# Nanobody mutants against Hfq

The target was the bacterial RNA-binding protein Hfq: MQDPFLNTLRREKVPVTVFLVNGIKLQGVITSFDNYCLLLKNSVTQLVFKHAISTVMPSRNIHTGDEHHRDERPAPRSESSAPKDKE

The starting nanobody, numbered sequentially along its chain, was: QVQLVESGGGLVQAGGSLKVSCAASGRSSSDYVMAWFRQAPGKEREFVSGIVGDSLTYYADSVKGRFTISRDNTKNTVSLQMDSLKPEDTAVYYCAAAPRREMQIDDPNSYDYWGQGTQVTVSS

The predicted pose of the binder on its target:
Amino acid sequence: MQDPFLNTLRREKVPVTVFLVNGIKLQGVITSFDNYCLLLKNSVTQLVFKHAISTVMPSRNIHTGDEHHRDERPAPRSESSAPKDKE
Amino acid sequence: QVQLVESGGGLVQAGGSLKVSCAASGRSSSDYVMAWFRQAPGKEREFVSGIVGDSLTYYADSVKGRFTISRDNTKNTVSLQMDSLKPEDTAVYYCAAAPRREMQIDDPNSYDYWGQGTQVTVSS
Repeated sequence: MQDPFLNTLRREKVPVTVFLVNGIKLQGVITSFDNYCLLLKNSVTQLVFKHAISTVMPSRNIHTGDEHHRDERPAPRSESSAPKDKE
Repeated sequence: QVQLVESGGGLVQAGGSLKVSCAASGRSSSDYVMAWFRQAPGKEREFVSGIVGDSLTYYADSVKGRFTISRDNTKNTVSLQMDSLKPEDTAVYYCAAAPRREMQIDDPNSYDYWGQGTQVTVSS
């Protein structure tokens, strides 16, 4: 099954940190993936199995559906608790 | 176990094209990480291109845009189409295979099975 999140990271070449379930973390760019694994490139290229991944953390925010025309921000914040800070 | 046999090497002029193929026997090549490496005289064996399963492909920067790796399920072969060849592409080209596992795909030490190699010579 395709993963829109991973596809965006691959297409935009977003640097990521991949946290493995065994506690190791890897850094690089996802160059390709399929249902079972991905290729992660930095100075080397590693084959990583999706079932060994705990979390994929992008180095920056991912904007889906936003080309460069507008930012859909209906400001989805928790309610009008609006000092900017939580509290 | 898999056995690998390369073919298609030869002499070609700079700017020309050549296709090398790796025939796998014993097992389907799709069960393996398959890669092409090359070794010029006096140099270490270097990664050229790889294919994982049905669709994951990867290329060394030095060949990207000029070389295309592909798989033919009917013939159980993995091929490397080499276009815009340069004298620095002259090398023995080796086909390599490893079971699908966590690995660094561009490290020759990751691979368990190797062919004998096929010579590609690019003259100016």

All structures and binding effects here are computed estimates that experiments would have to confirm.

## Mutant 1: Q104M/D106F

In the nanobody's CDR3, Q104 lay against target V44, while D106 touched target V44 and T45 and hydrogen-bonded to the T45 backbone. Q104M/D106F was expected to weaken binding severely relative to the starting design, the initial reference. No reliable complex emerged. Phenylalanine cannot make the aspartate's hydrogen bond, but either mutation could have been responsible.

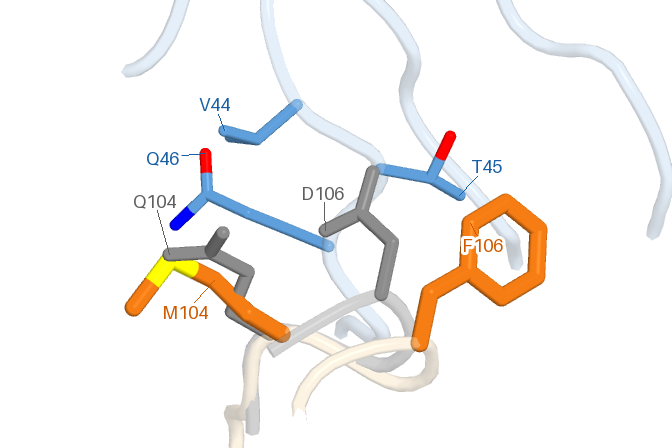
Q104M/D106F near target V44, T45 and Q46, with old side chains gray, new ones orange and target residues blue. Only one of the repeated predictions is pictured each time, with dashes for its possible hydrogen bonds; the text follows the consensus of the predictions, so the two can differ.

## Mutant 2: L56R

L56, in CDR2, rested on target S32, F33, D34, C37 and L39. With L56R applied, predicted binding fell sharply, and the nanobody found no convincing pose. A long, charged side chain probably suited this largely nonpolar patch poorly, despite the nearby aspartate.

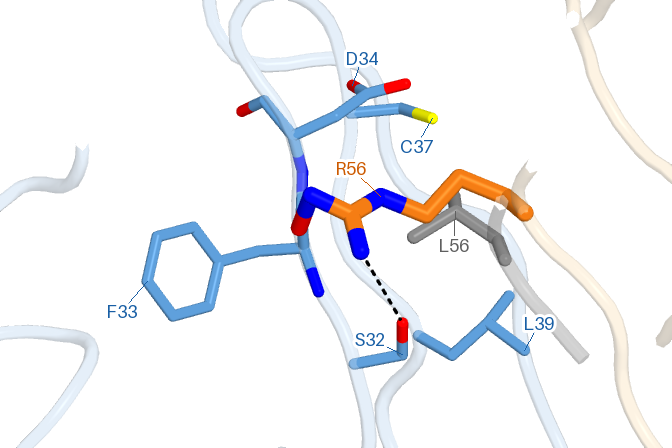
L56R beside target S32, F33, D34, C37 and L39.

## Mutant 3: V33L/R101D

CDR1's V33 grazed target L47, and CDR3's R101 grazed target L47 and F49. Against the reference, V33L/R101D was predicted to leave a far poorer binder. Its placement was uncertain, and such faint original contacts do not explain the loss.

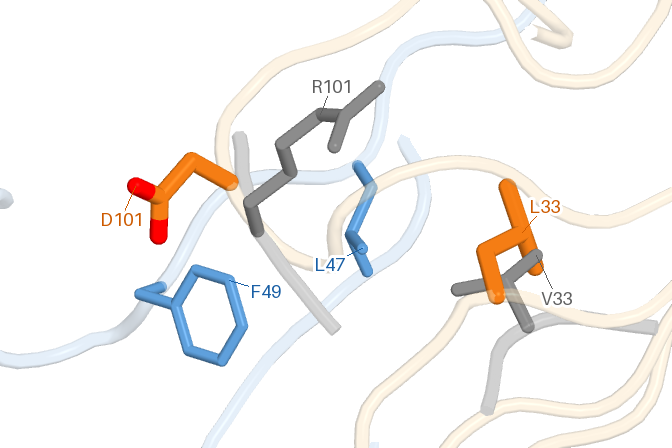
V33L/R101D with target L47 and F49.

## Mutant 4: I105Y

CDR3's I105 sat against target L39 and T45, its backbone hydrogen-bonded to that of T45. When I105Y was evaluated, it badly hurt predicted binding, leaving no dependable pose. The larger ring may not have fitted where the backbones paired closely.

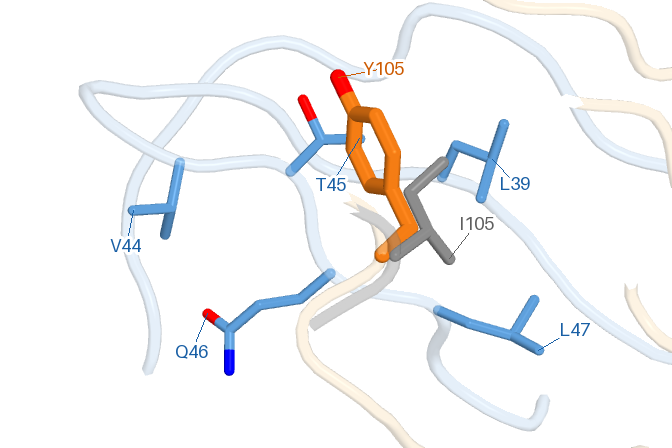
I105Y laid onto the earlier design's pose, near target L39, T45 and L47.

## Mutant 5: L56N/D106G

This pair replaced L56, on the target patch around F33 and L39, and D106, which bonded to the target's T45 backbone. By the model's reckoning, L56N/D106G was a much weaker binder than the reference and could not be placed reliably. Losing nonpolar surface, losing the carboxylate or loosening CDR3 could each have contributed.

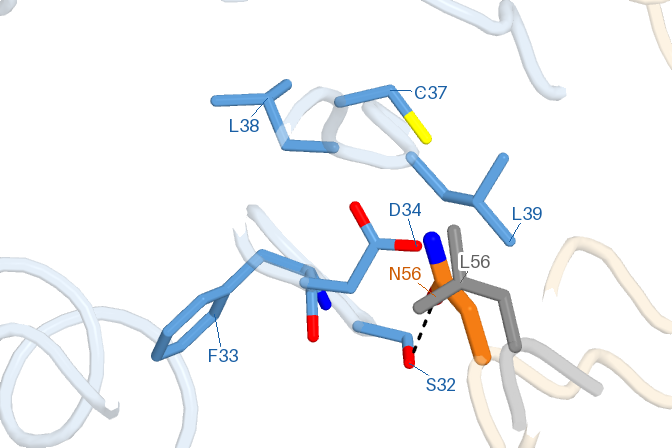
L56N beside target S32, F33, D34, C37 and L39.

## Mutant 6: Q104V

Q104 leaned on V44 in a target loop. Q104V was expected to improve binding, and it became the reference. Valine kept the same contact, probably offering a better nonpolar match. Its β-branching may also have favored an extended backbone between M103 and I105, which both hydrogen-bonded to the target's main chain.

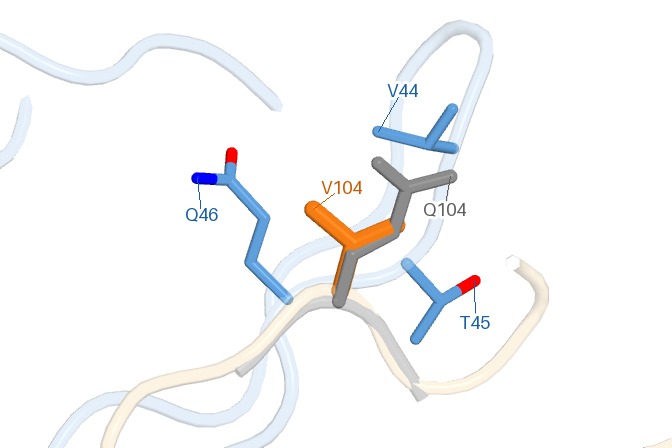
Q104V near target V44, T45 and Q46.

## Mutant 7: R100Y/V104Y

CDR3's R100 brushed target C37 and F49, and V104 touched target V44. With R100Y/V104Y applied, predicted binding went down. Y100 only skimmed F49, while Y104 reached target Q46 as well as V44. The wider contact brought no net benefit, though neither tyrosine could be blamed separately.

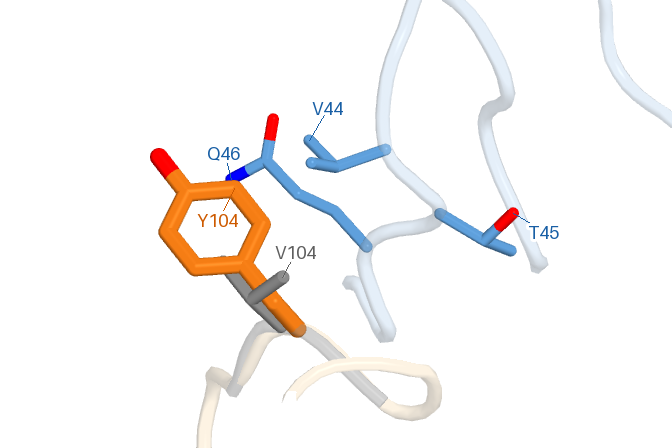
V104Y near target V44, T45 and Q46.

## Mutant 8: L56Y/R100T

L56 still covered the target patch around F33 and L39, whereas R100 lay at the fringe, near target F49. L56Y/R100T was predicted to leave a far poorer binder than the reference, with no settled pose. Given L56R, crowding at position 56 was a plausible cause, but it was not isolated.

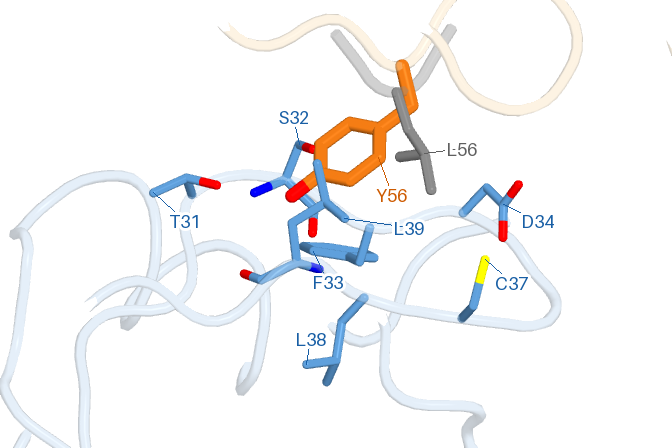
L56Y laid onto the earlier design's pose, beside target F33, D34, C37 and L39.

## Mutant 9: Y58D

CDR2's Y58 lay against target K41 and T45 and hydrogen-bonded to both. On evaluation, Y58D helped predicted binding and was carried forward alongside Q104V. D58 formed a salt bridge with K41 and kept the contact and hydrogen bond with T45. Charge complementarity probably outweighed the loss of the ring and of a hydrogen bond from the nanobody's D106 to T45.

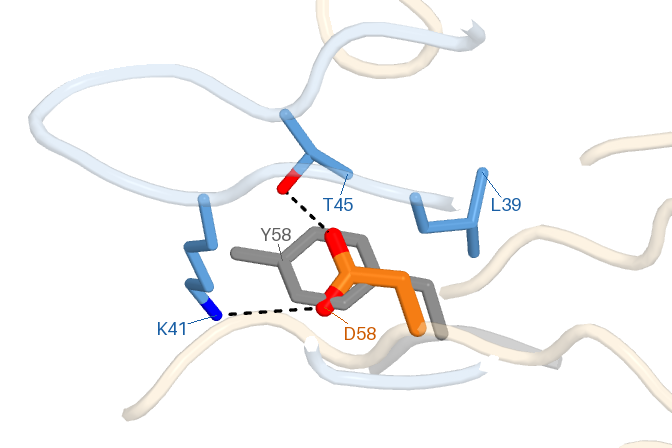
Y58D with target L39, K41 and T45.

## Mutant 10: D58Y/E102S

D58 engaged target K41 and T45, while CDR3's E102 lay along target V48 and F49 and hydrogen-bonded to the F49 backbone. By the model's reckoning, D58Y/E102S was a far weaker binder than the reference. Y58 touched target L39 and T45, and the nanobody's D106 regained its bond to T45, but the salt bridge was gone. S102 kept the bond to F49 yet lost the packing. Both losses probably mattered, although E102S was not tested alone.

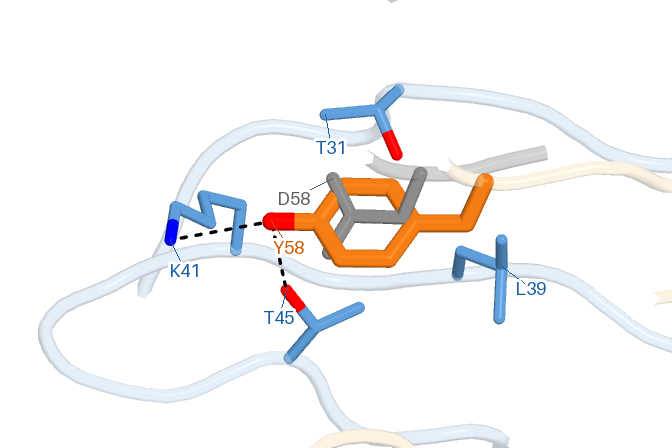
D58Y with target L39, K41 and T45.

## Mutant 11: R100L/E102M

R100 now made only glancing contact with target D34 and F49, and E102 still lay on target V48 and F49. R100L/E102M was expected to improve binding, and both mutations joined the reference. L100 settled against F49, while M102 covered V48 and F49 and reached A52 in a target helix. Better nonpolar coverage apparently offset the loss of E102's hydrogen bond and of the packing between nanobody M103 and target L47. The credit belonged to the pair.

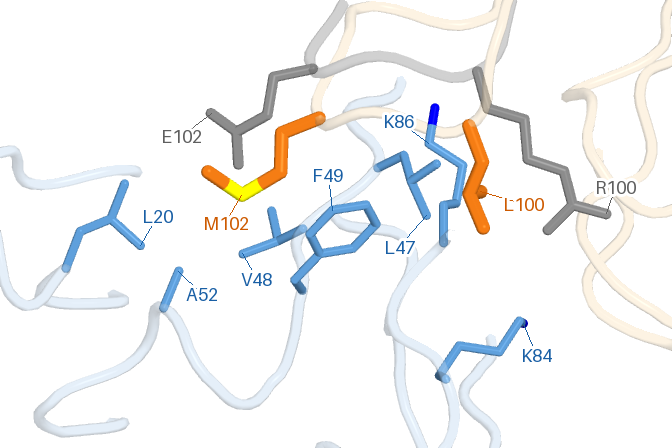
R100L/E102M near target L47, V48, F49 and A52.

## Mutant 12: V52M

The nanobody's V52, in CDR2, touched target L47. With V52M applied, predicted binding stayed roughly flat, so valine was retained. Methionine kept the L47 contact. Nearby, nanobody D54 gained a backbone hydrogen bond to target D34, and D58 traded its interactions with target T45 for contact with L39. These shifts seem to have cancelled out.

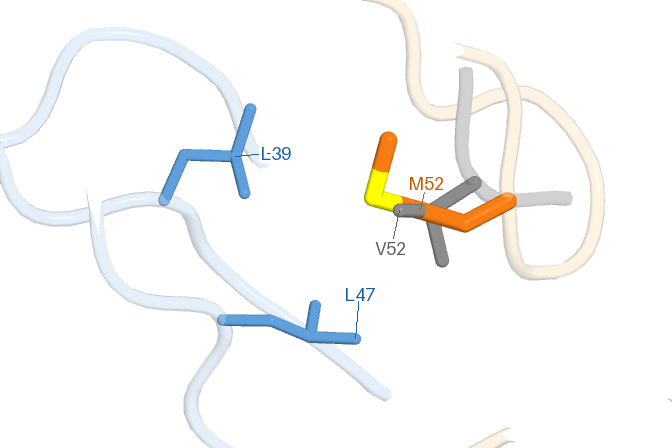
V52M with target L39 and L47.

## Mutant 13: R101I

R101 only skirted target L47 and F49. Against the reference, R101I was predicted to leave a poorer binder. Isoleucine was just as peripheral, and nanobody L100 lost its packing against F49, although nanobody D61 gained a salt bridge to target K41. Arginine may have helped indirectly by supporting the shape of CDR3.

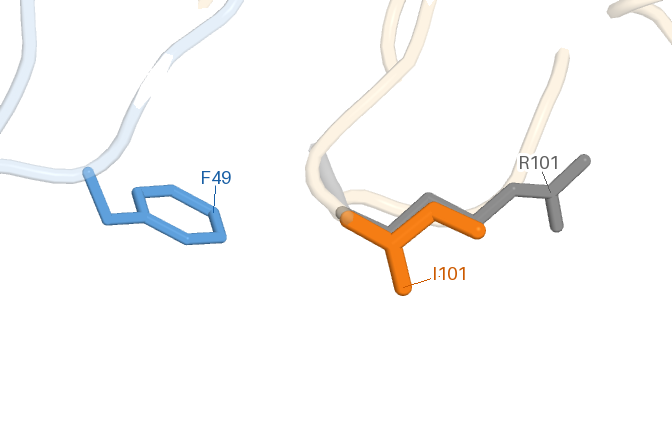
R101I near target F49.

## Mutant 14: L100E

L100 rested against target F49. On evaluation, L100E neither clearly helped nor hurt predicted binding, and leucine stayed. Glutamate also lay against the ring, presumably through its methylene groups. This suggested that position 100 did not require a strictly hydrophobic residue.

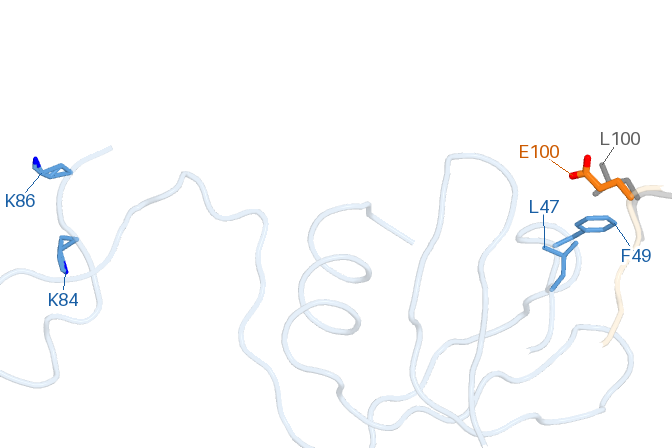
L100E with target L47, F49, K84 and K86.

## Mutant 15: L56I/M103Q

L56 contacted target F33, D34, C37, L38 and L39, and CDR3's M103 paired its backbone with that of target L47. By the model's reckoning, L56I/M103Q was a weaker binder than the reference. Q103 preserved the backbone bond, while I56 lost contact with L38. Isoleucine's different branching may have fitted less well, though a cost from glutamine could not be excluded.

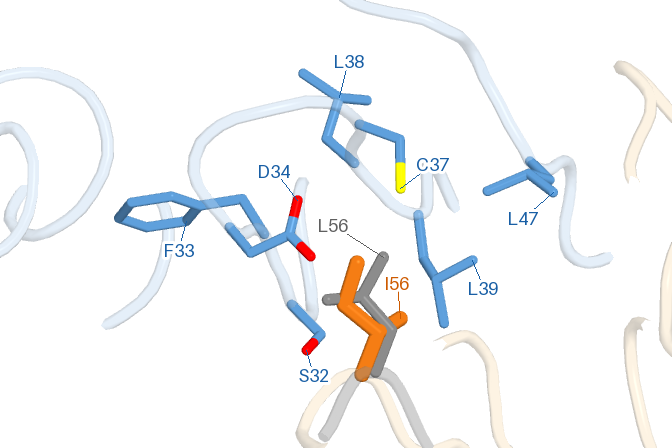
L56I beside target F33, D34, C37, L38 and L39.

## Mutant 16: P99A

CDR3's P99 had no persistent contact with Hfq. P99A was expected to leave binding about as it was, and it was not kept. Alanine also stayed clear of the target, and the proline's rigidity seemed dispensable.

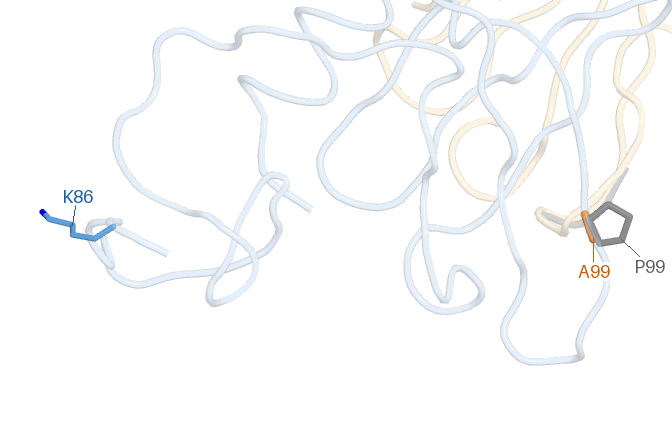
P99A with target K86.

## What Hfq wants from a binder

The best design was mutant 11, carrying Y58D/R100L/E102M/Q104V: QVQLVESGGGLVQAGGSLKVSCAASGRSSSDYVMAWFRQAPGKEREFVSGIVGDSLTDYADSVKGRFTISRDNTKNTVSLQMDSLKPEDTAVYYCAAAPLRMMVIDDPNSYDYWGQGTQVTVSS

It was predicted to bind far better than the starting nanobody, with a well-defined interface.

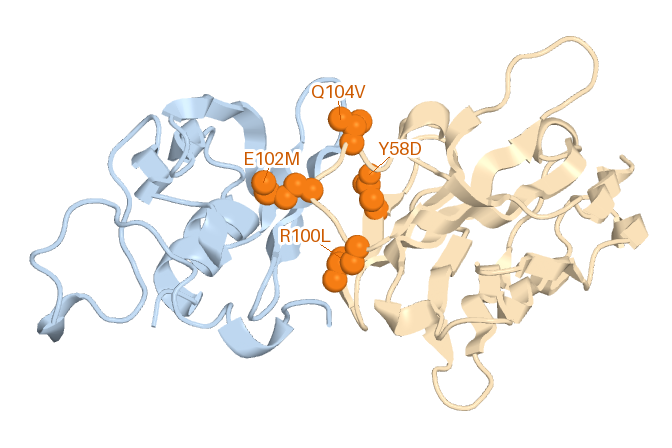
The whole final complex, with the target pale blue, the nanobody pale orange and side chains that differ from the start as orange spheres.

The predictions favored a CDR3 running along the target's T45–F49 strand, with the backbones of nanobody M103 and I105 bonded to target L47 and T45. They favored compact, branched side chains at nanobody positions 104 and 105, against target V44 and L39 respectively. Methionine at 102, chosen together with leucine at 100, covered target V48, F49 and A52, though glutamate served about equally at 100. D106 bonded to the target's T45 backbone in the final model, and its replacements appeared only in pairs that fared badly.

In CDR2, the predictions favored leucine at 56 on the target's F33/C37/L39 patch, and valine or methionine at 52 against target L47. Aspartate was preferred to tyrosine at 58, near target K41 and T45, although its salt bridge did not persist in the final model.

The clearest substitutions to avoid were arginine at 56, tyrosine at 105 and, less severely, isoleucine at 101. Every mutant that altered L56 lost predicted binding, and R101 showed that even a residue with little direct contact could be worth keeping.